# Designing a minibinder against a bacterial Uma2 family endonuclease

A tryptophan on a helix is the landmark of this site on a bacterial Uma2 family endonuclease. Beside that helix lie strands bearing hydrophobic and polar side chains, with several charged residues nearby.

Target sequence: MNAPAVSIMPEYVIMGGMAKMGEPARVLDERFTYRDYLTWPDDERWELIDGVAYEMSPSPSWKHQGLLLELGHQLKNHLEGKPCRVFIAPLDVLLFAPDQGSDAKDEDIDTVVQPDALVICDKGKLGKREIRGAPDIAVEILSPYSWARDTRIKLAAYEKRGVKEYWIVDPGNRVVNIFKRPDAKGFGPAESVVLDADGVTGSFSSAVLPDFQLDFRALFAAAEL

Starting minibinder, 63 residues: MRREDMREIRRILIQNLKDPEEVIKILERALEDGGYTEEEREELEDLYEYFKQVYQEYRRRRR

The predicted pose of the binder on its target:
Amino acid sequence: MNAPAVSIMPEYVIMGGMAKMGEPARVLDERFTYRDYLTWPDDERWELIDGVAYEMSPSPSWKHQGLLLELGHQLKNHLEGKPCRVFIAPLDVLLFAPDQGSDAKDEDIDTVVQPDALVICDKGKLGKREIRGAPDIAVEILSPYSWARDTRIKLAAYEKRGVKEYWIVDPGNRVVNIFKRPDAKGFGPAESVVLDADGVTGSFSSAVLPDFQLDFRALFAAAEL
Amino acid sequence: MRREDMREIRRILIQNLKDPEEVIKILERALEDGGYTEEEREELEDLYEYFKQVYQEYRRRRR
Repeated sequence: MNAPAVSIMPEYVIMGGMAKMGEPARVLDERFTYRDYLTWPDDERWELIDGVAYEMSPSPSWKHQGLLLELGHQLKNHLEGKPCRVFIAPLDVLLFAPDQGSDAKDEDIDTVVQPDALVICDKGKLGKREIRGAPDIAVEILSPYSWARDTRIKLAAYEKRGVKEYWIVDPGNRVVNIFKRPDAKGFGPAESVVLDADGVTGSFSSAVLPDFQLDFRALFAAAEL
Repeated sequence: MRREDMREIRRILIQNLKDPEEVIKILERALEDGGYTEEEREELEDLYEYFKQVYQEYRRRRR
């Protein structure tokens, strides 16, 4: 069934997202808000970025799940006894425009994301069910389904909306990329760590978690048999 | 020039995402090379058009 159970969703979202599994909705000049997002069927998962709806994959691969679980485990171990928290998707995160405050109304919020993992150090951003404001770290694990969104659209959105660090984990190439802010203006170039047959090459350090050391072998082993 | 694997192109692009001029060069070289599927070429062309816009916008704001 390509149509929703009720006719409350706009037809253009149905045609774009439902007919092509894994592709974002492609409706020109149509913009959505968090208020709209909250009316969509519960059995459909979407991200909203700058007002554009992107359909999420219905189920991640076991490799994605294994890698995410290992990353979450390492982060949670590091965060024991510390004020920051790690969460994993699905979890709605509302990102405010630069000219908005945390009291922005649902009809004025145009960006709702679900990072694969996130670290949040400001508990004041915890809403009733959602995160209201930029996490300190957002993490995306690349897949063919999400590559373009993660590298173009989300990079720009996270940078513009105050995310401090953006980590892109590339299981296919066994690379972890980190975008940090060398100053208050924006992200600098990615710092990359590659795991290959000879070991770990490159450098990885987090300004948000300065003592965190990622075990790259354990991380990428979790995506393999 | 030999075609690079699309996976390798994506890896190199991520490392250079904050340097739109370098991204454009990488994409131009890839588009000049053969050996990509129609779907892969469409991806490269979409990325190329996107980063050309990013670069033009960046230059405009810095003037």

In the starting model, binder residues R10, L13, I14 and L47 gathered around that tryptophan, W147. The binder's first helix and the following loop made most of the contacts, while its third helix reached target R152.

Each round changed the parent sequence, meaning the best design up to that point. All structures were predicted, and each outcome was inferred from those predictions rather than measured.

Round 1. With I14L and L17R together, the modelled interface deteriorated. In the parent, I14 on the first helix had nestled among target W147, T151, I168, N177 and F179, while L17 in the loop lay against target T151, L155 and F179. The variant could not be placed reliably, so neither change could be singled out.

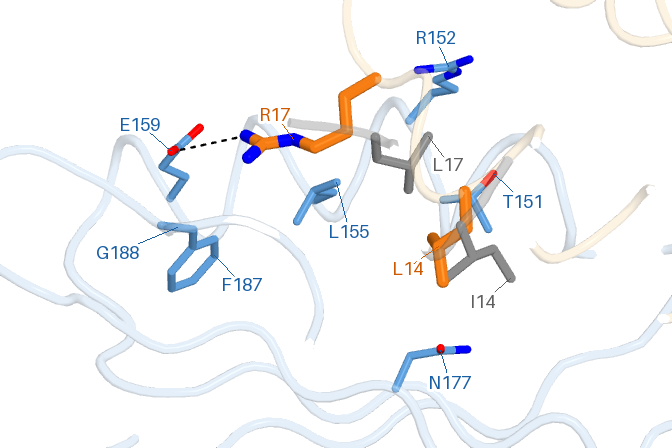
I14L and L17R near target T151, L155, E159 and N177, with old side chains in gray, new ones in orange and target residues in blue. Dashes in these pictures mark polar contacts in a single prediction; a bond that most other predictions lack is treated as absent in the text.

Round 2. I14L alone also made the modelled interface deteriorate. No dependable binding arrangement emerged. Leucine branches one carbon farther from the backbone than isoleucine, and in this background that shape may have fitted poorly between target W147 and F179.

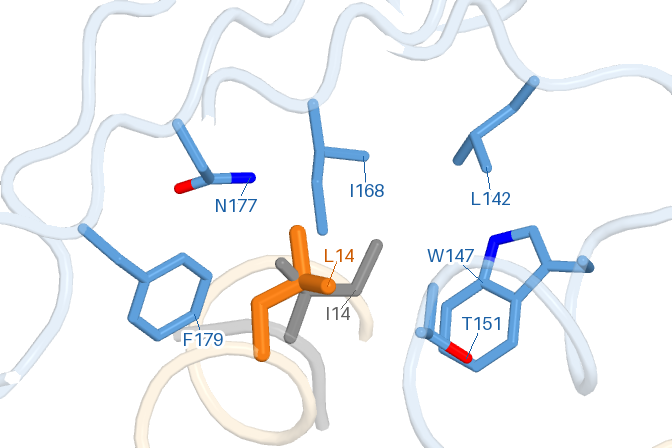
I14L among target W147, T151, I168, N177 and F179.

Round 3. R11I improved the modelled interface and entered the parent sequence. On the first helix, arginine had touched target N173 and V175; isoleucine kept only V175, a natural partner for a small hydrophobic side chain. The binder shifted, forming salt bridges from its R7 to target D196 and its R10 to target D170, plus a hydrogen bond from its Q15 to target S192. Some of the benefit probably came through these neighbours.

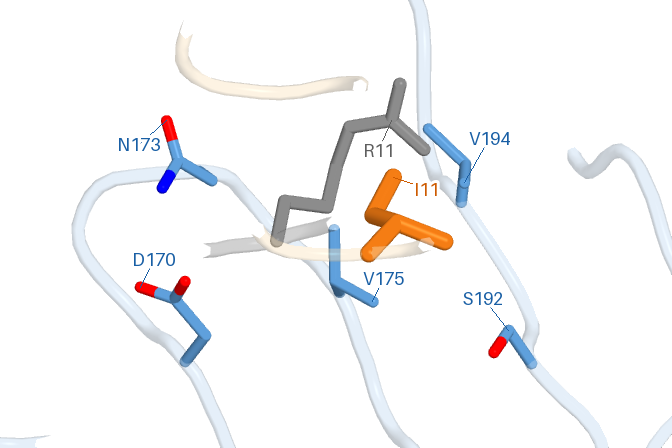
R11I beside target N173, V175 and S192.

Round 4. Under R7E, I11M and K18G, the modelled interface deteriorated sharply. Binder R7 and K18 had formed salt bridges with target D196 and E159, respectively. In a different pose, E7 had no lasting partner, M11 touched target N173, and G18 only grazed target P189, A190 and S192. Losing both charge pairs was a plausible cause, though the changes were not separated.

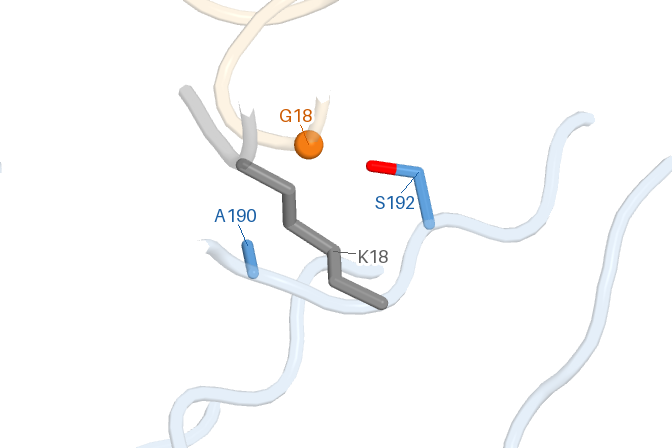
K18G near target A190 and S192, with the old binder overlaid on the new pose.

Round 5. R7V with I14L brought a large deterioration in the modelled interface. The variant's position was too uncertain to read contacts from. Valine could not have replaced the salt bridge from binder R7 to target D196, and I14L had already fared poorly by itself.

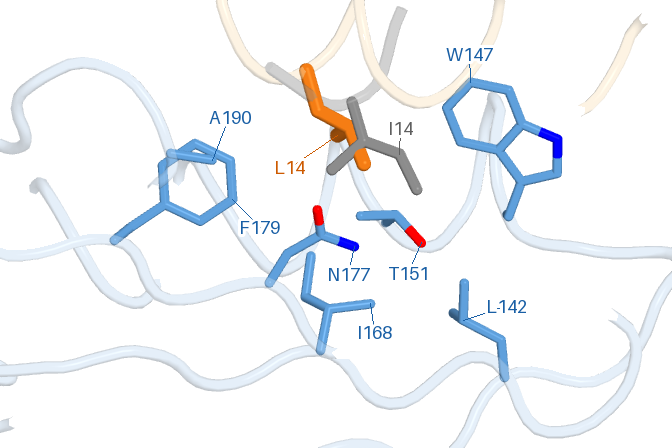
I14L with target W147, N177, F179 and A190.

Round 6. When M1D accompanied I14L, the modelled interface deteriorated. The binder's first residue had no persistent target contact in either form. L14 still reached target W147 and N177 but lacked isoleucine's contact with F179, making looser packing the likelier explanation. Elsewhere, binder L47 gained target A148, and binder V54 lost target R152.

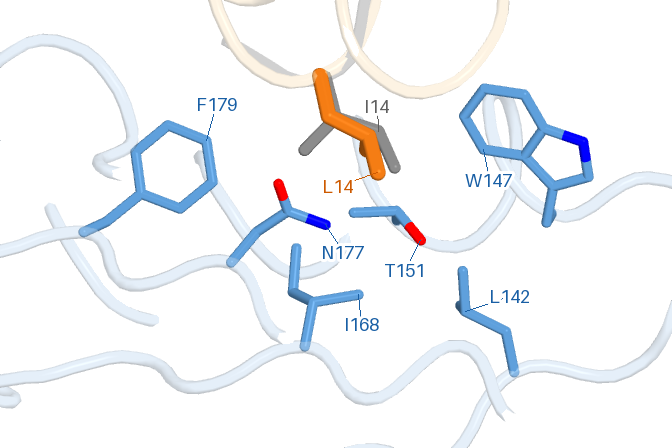
I14L alongside target W147, N177 and F179.

Round 7. I12L and L47D improved the modelled interface, and both were carried forward. Binder position 12 made no regular contact before or after, while position 47 on the third helix lay against target W147 as either residue. Binder R7 picked up target V194 and binder Y50 picked up A148, although binder K18 stopped packing against F187. An acid might suit the neighbourhood of target R152, but the contacts did not clearly explain the gain.

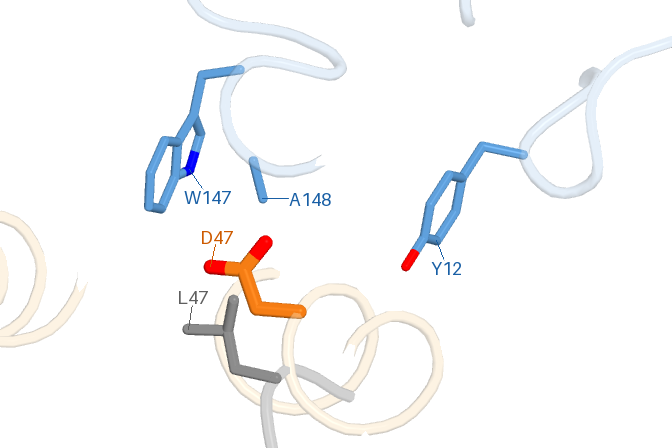
L47D beside target W147 and A148.

Round 8. After R10Y and V54Y, the modelled interface deteriorated badly. Binder R10 had rested against target W147 while pairing with D170, and V54 on the third helix had touched target R152. The variant had no trustworthy placement. Lost charge at position 10, or aromatic bulk at either position, could have been responsible.

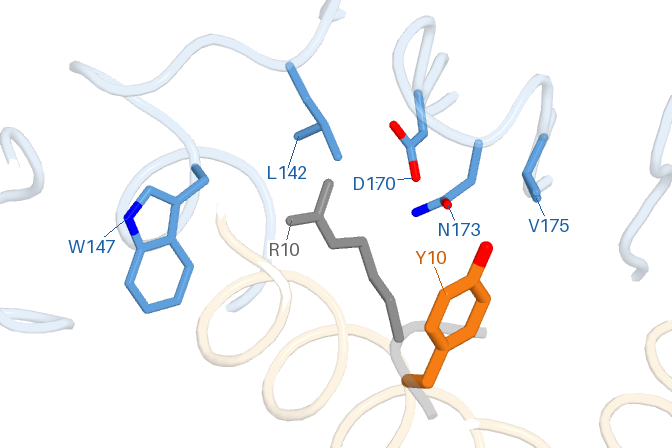
R10Y near target W147, D170 and N173.

Round 9. The single change R7A caused the modelled interface to deteriorate. From the first helix, arginine had stretched across target N173, V175 and V194 and paired with D196. Alanine reached only N173, suggesting that arginine's length, its charge or both were useful here.

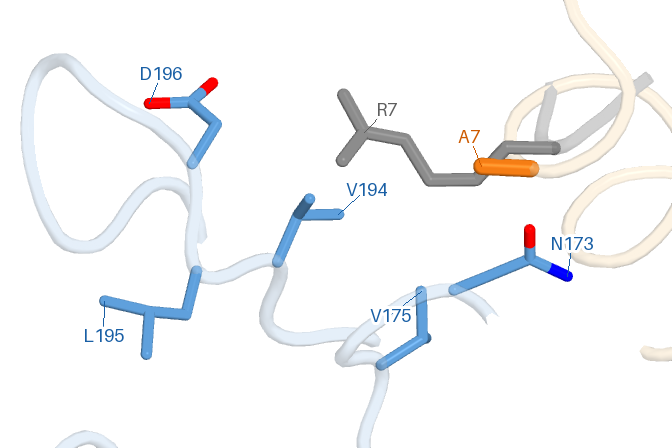
R7A with target N173, V175, V194 and D196.

Round 10. R10F and Q53E led to a steep deterioration of the modelled interface. Phenylalanine preserved the contact with target W147 but gave up the salt bridge to D170, and the binder shifted, drawing its R7 off target V175 and V194. Position 53 on the third helix had no stable contact either way, so the lost charge pair was the stronger suspect.

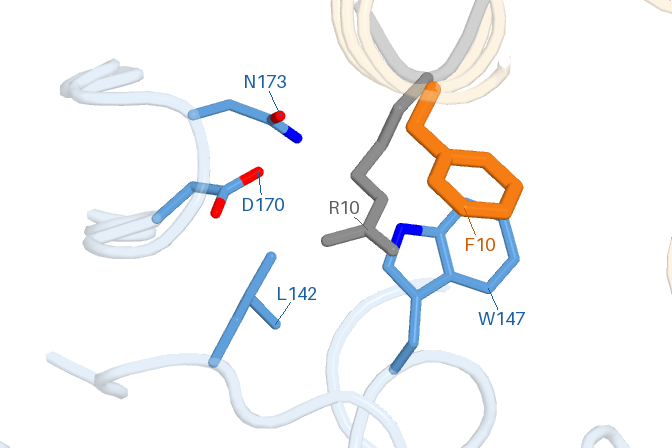
R10F beside target W147 and D170.

Round 11. With R10V, I11N and L13E, the modelled interface deteriorated severely. In the parent, binder R10 and L13 had flanked target W147, and binder I11 had covered target V175. No reliable pose remained, perhaps because the changes removed the partner of target D170 while making two hydrophobic positions polar.

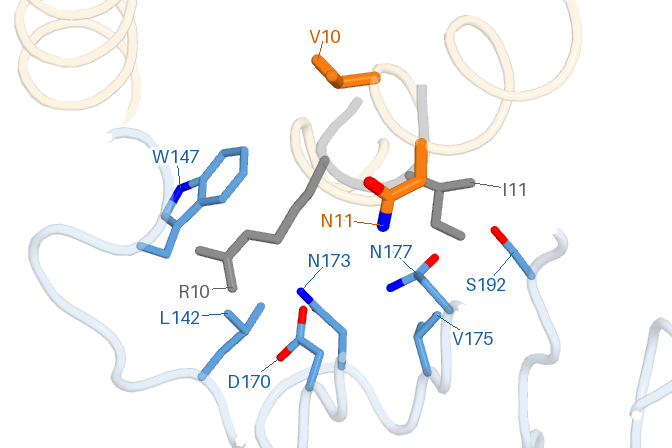
R10V and I11N near target W147, D170 and V175, with the variant overlaid on the earlier design's pose.

Round 12. With I14L, L17R and Y58E, the modelled interface improved, and all three joined the parent sequence. L14 sat among target W147, T151, N177 and F179. R17 lay along target L155 and F179 and formed a salt bridge with E159, using both its hydrocarbon stem and its charged tip. Position 58 on the third helix had no consistent contact in either form. As the binder shifted, its E43 met target W147 and its D46 paired with R152, while its L13 slipped from W147 and its Q15 lost the hydrogen bond to S192. The same changes at 14 and 17 had fared poorly in round 1, so their effect apparently depended on the intervening changes, on Y58E, or on both.

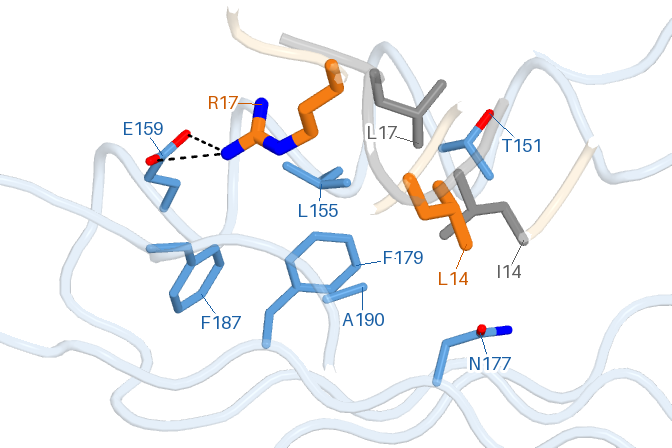
I14L and L17R among target T151, L155, E159, N177 and F179.

Round 13. E4L, L13I and E22K produced an improvement in the modelled interface and were kept. Where binder L13 had only brushed target W147, isoleucine settled against it. Positions 4, near the binder's N terminus, and 22, on its second helix, formed no lasting target contacts before or after. Renewed packing on the tryptophan was a plausible explanation, but L13I was not tested alone.

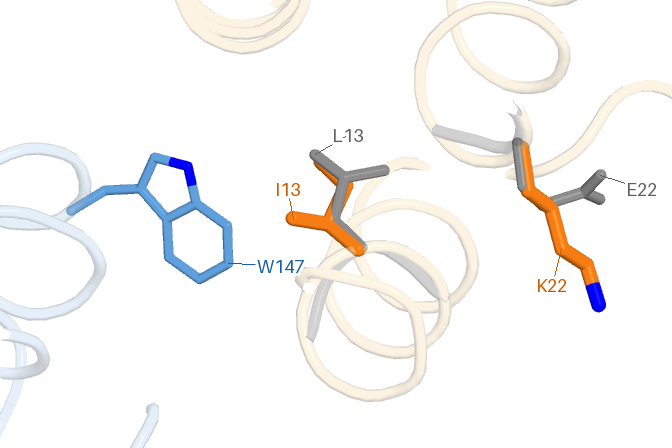
L13I and E22K, shown with target W147.

Round 14. L14W made the modelled interface deteriorate drastically. Leucine had fitted among target W147, T151, N177 and F179, with a backbone hydrogen bond to A190. The variant could not be positioned with confidence, probably because an indole ring was too large for that space.

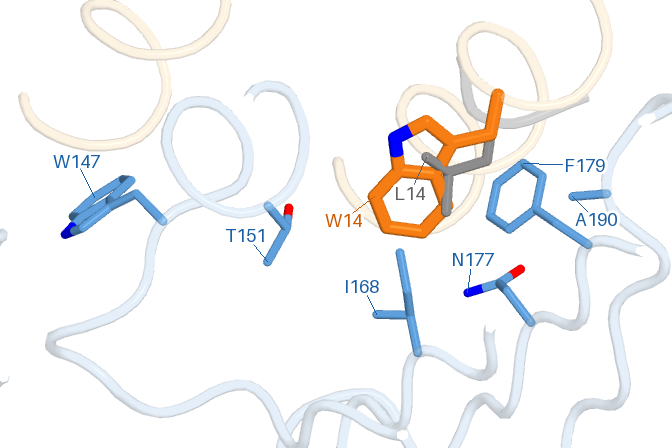
L14W among target W147, T151, N177, F179 and A190.

Round 15. Following R10D, I13Y and Y50H, the modelled interface deteriorated greatly. Binder positions 10 and 13 left target W147 for R152, where D10 formed a salt bridge and Y13 a hydrogen bond to the backbone. Binder position 50 moved from R152 to another patch, including target D50 and Y54. These new contacts apparently did not compensate for those lost at target W147, D170 and A190.

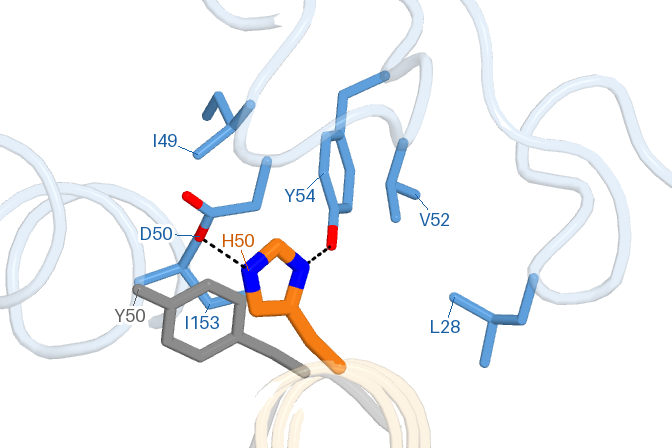
Y50H near target I49, D50, V52 and Y54, with the old binder overlaid on the new pose.

Round 16. L14F, Q15K and D47L resulted in a major deterioration of the modelled interface. No convincing pose was found. Binder D47 had by now acquired a hydrogen bond to target W147 and a salt bridge to R152, neither of which leucine could supply. Phenylalanine may also have crowded the space around binder position 14, whereas binder Q15 had only fleeting contacts to lose.

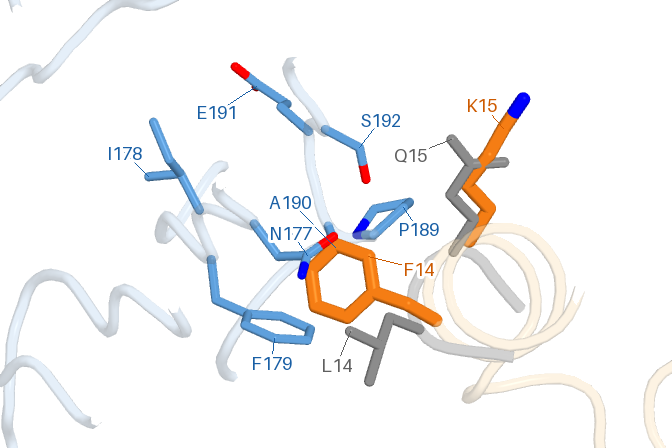
L14F and Q15K near target N177, F179, A190 and S192, with the variant overlaid on the earlier design's pose.

Round 17. On making R10P and R17L, the modelled interface deteriorated sharply. P10 still touched target W147, and L17 lay against target T151, R152, L155 and F179, but the salt bridges to D170 and E159 were gone from these positions. The binder shifted, and its D46 lost the pairing with target R152. Proline may also have strained the first helix.

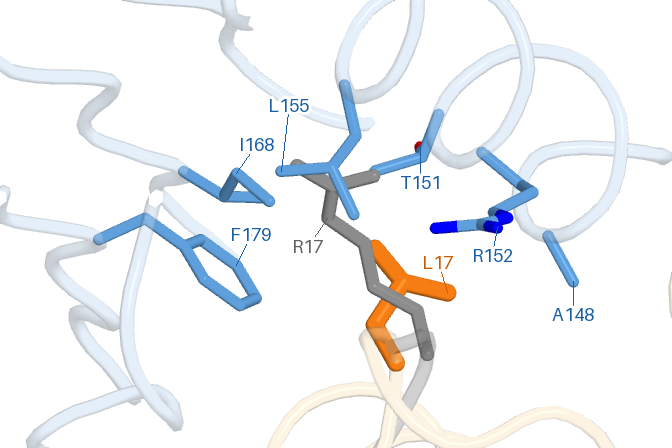
R17L among target T151, R152, L155 and F179, with the old binder overlaid on the new pose.

The best design came from round 13 and carried E4L, R11I, I12L, L13I, I14L, L17R, E22K, L47D and Y58E. Its interface was confidently predicted and greatly improved over the starting model.

Final sequence: MRRLDMREIRILILQNRKDPEKVIKILERALEDGGYTEEEREELEDDYEYFKQVYQEERRRRR

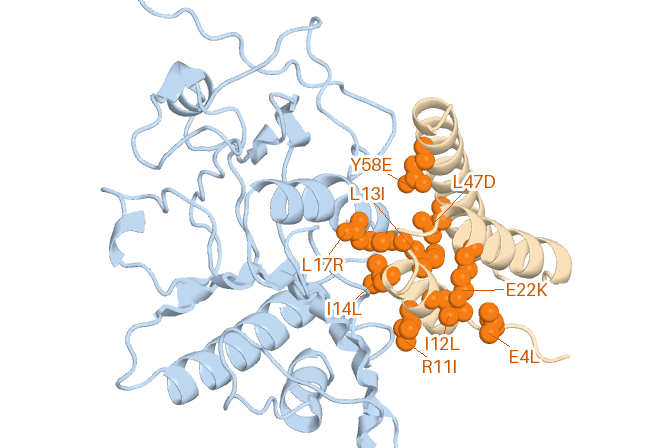
The whole final complex, with the target in pale blue, the binder in pale orange and side chains that differ from the start as orange spheres.

For this target, the predictions favored a compact hydrophobic centre bordered by complementary charges. That meant isoleucine at binder position 11 against target V175, isoleucine at 13 against W147, and a medium-sized aliphatic residue at 14 between W147 and F179, with leucine succeeding only in a suitable background. Around these, binder R7 and R10 paired with target D196 and D170, and binder R17 and K18 with E159. On the binder's third helix, D46, D47 and Y50 met target R152, while E43 and D47 touched W147.

The predictions disfavored aromatic residues at binder position 14 and every variant that replaced R7 or R10, although R10 was never changed alone. They suggested preserving the salt bridges around the rim, since hydrophobic contact did not appear to substitute for them.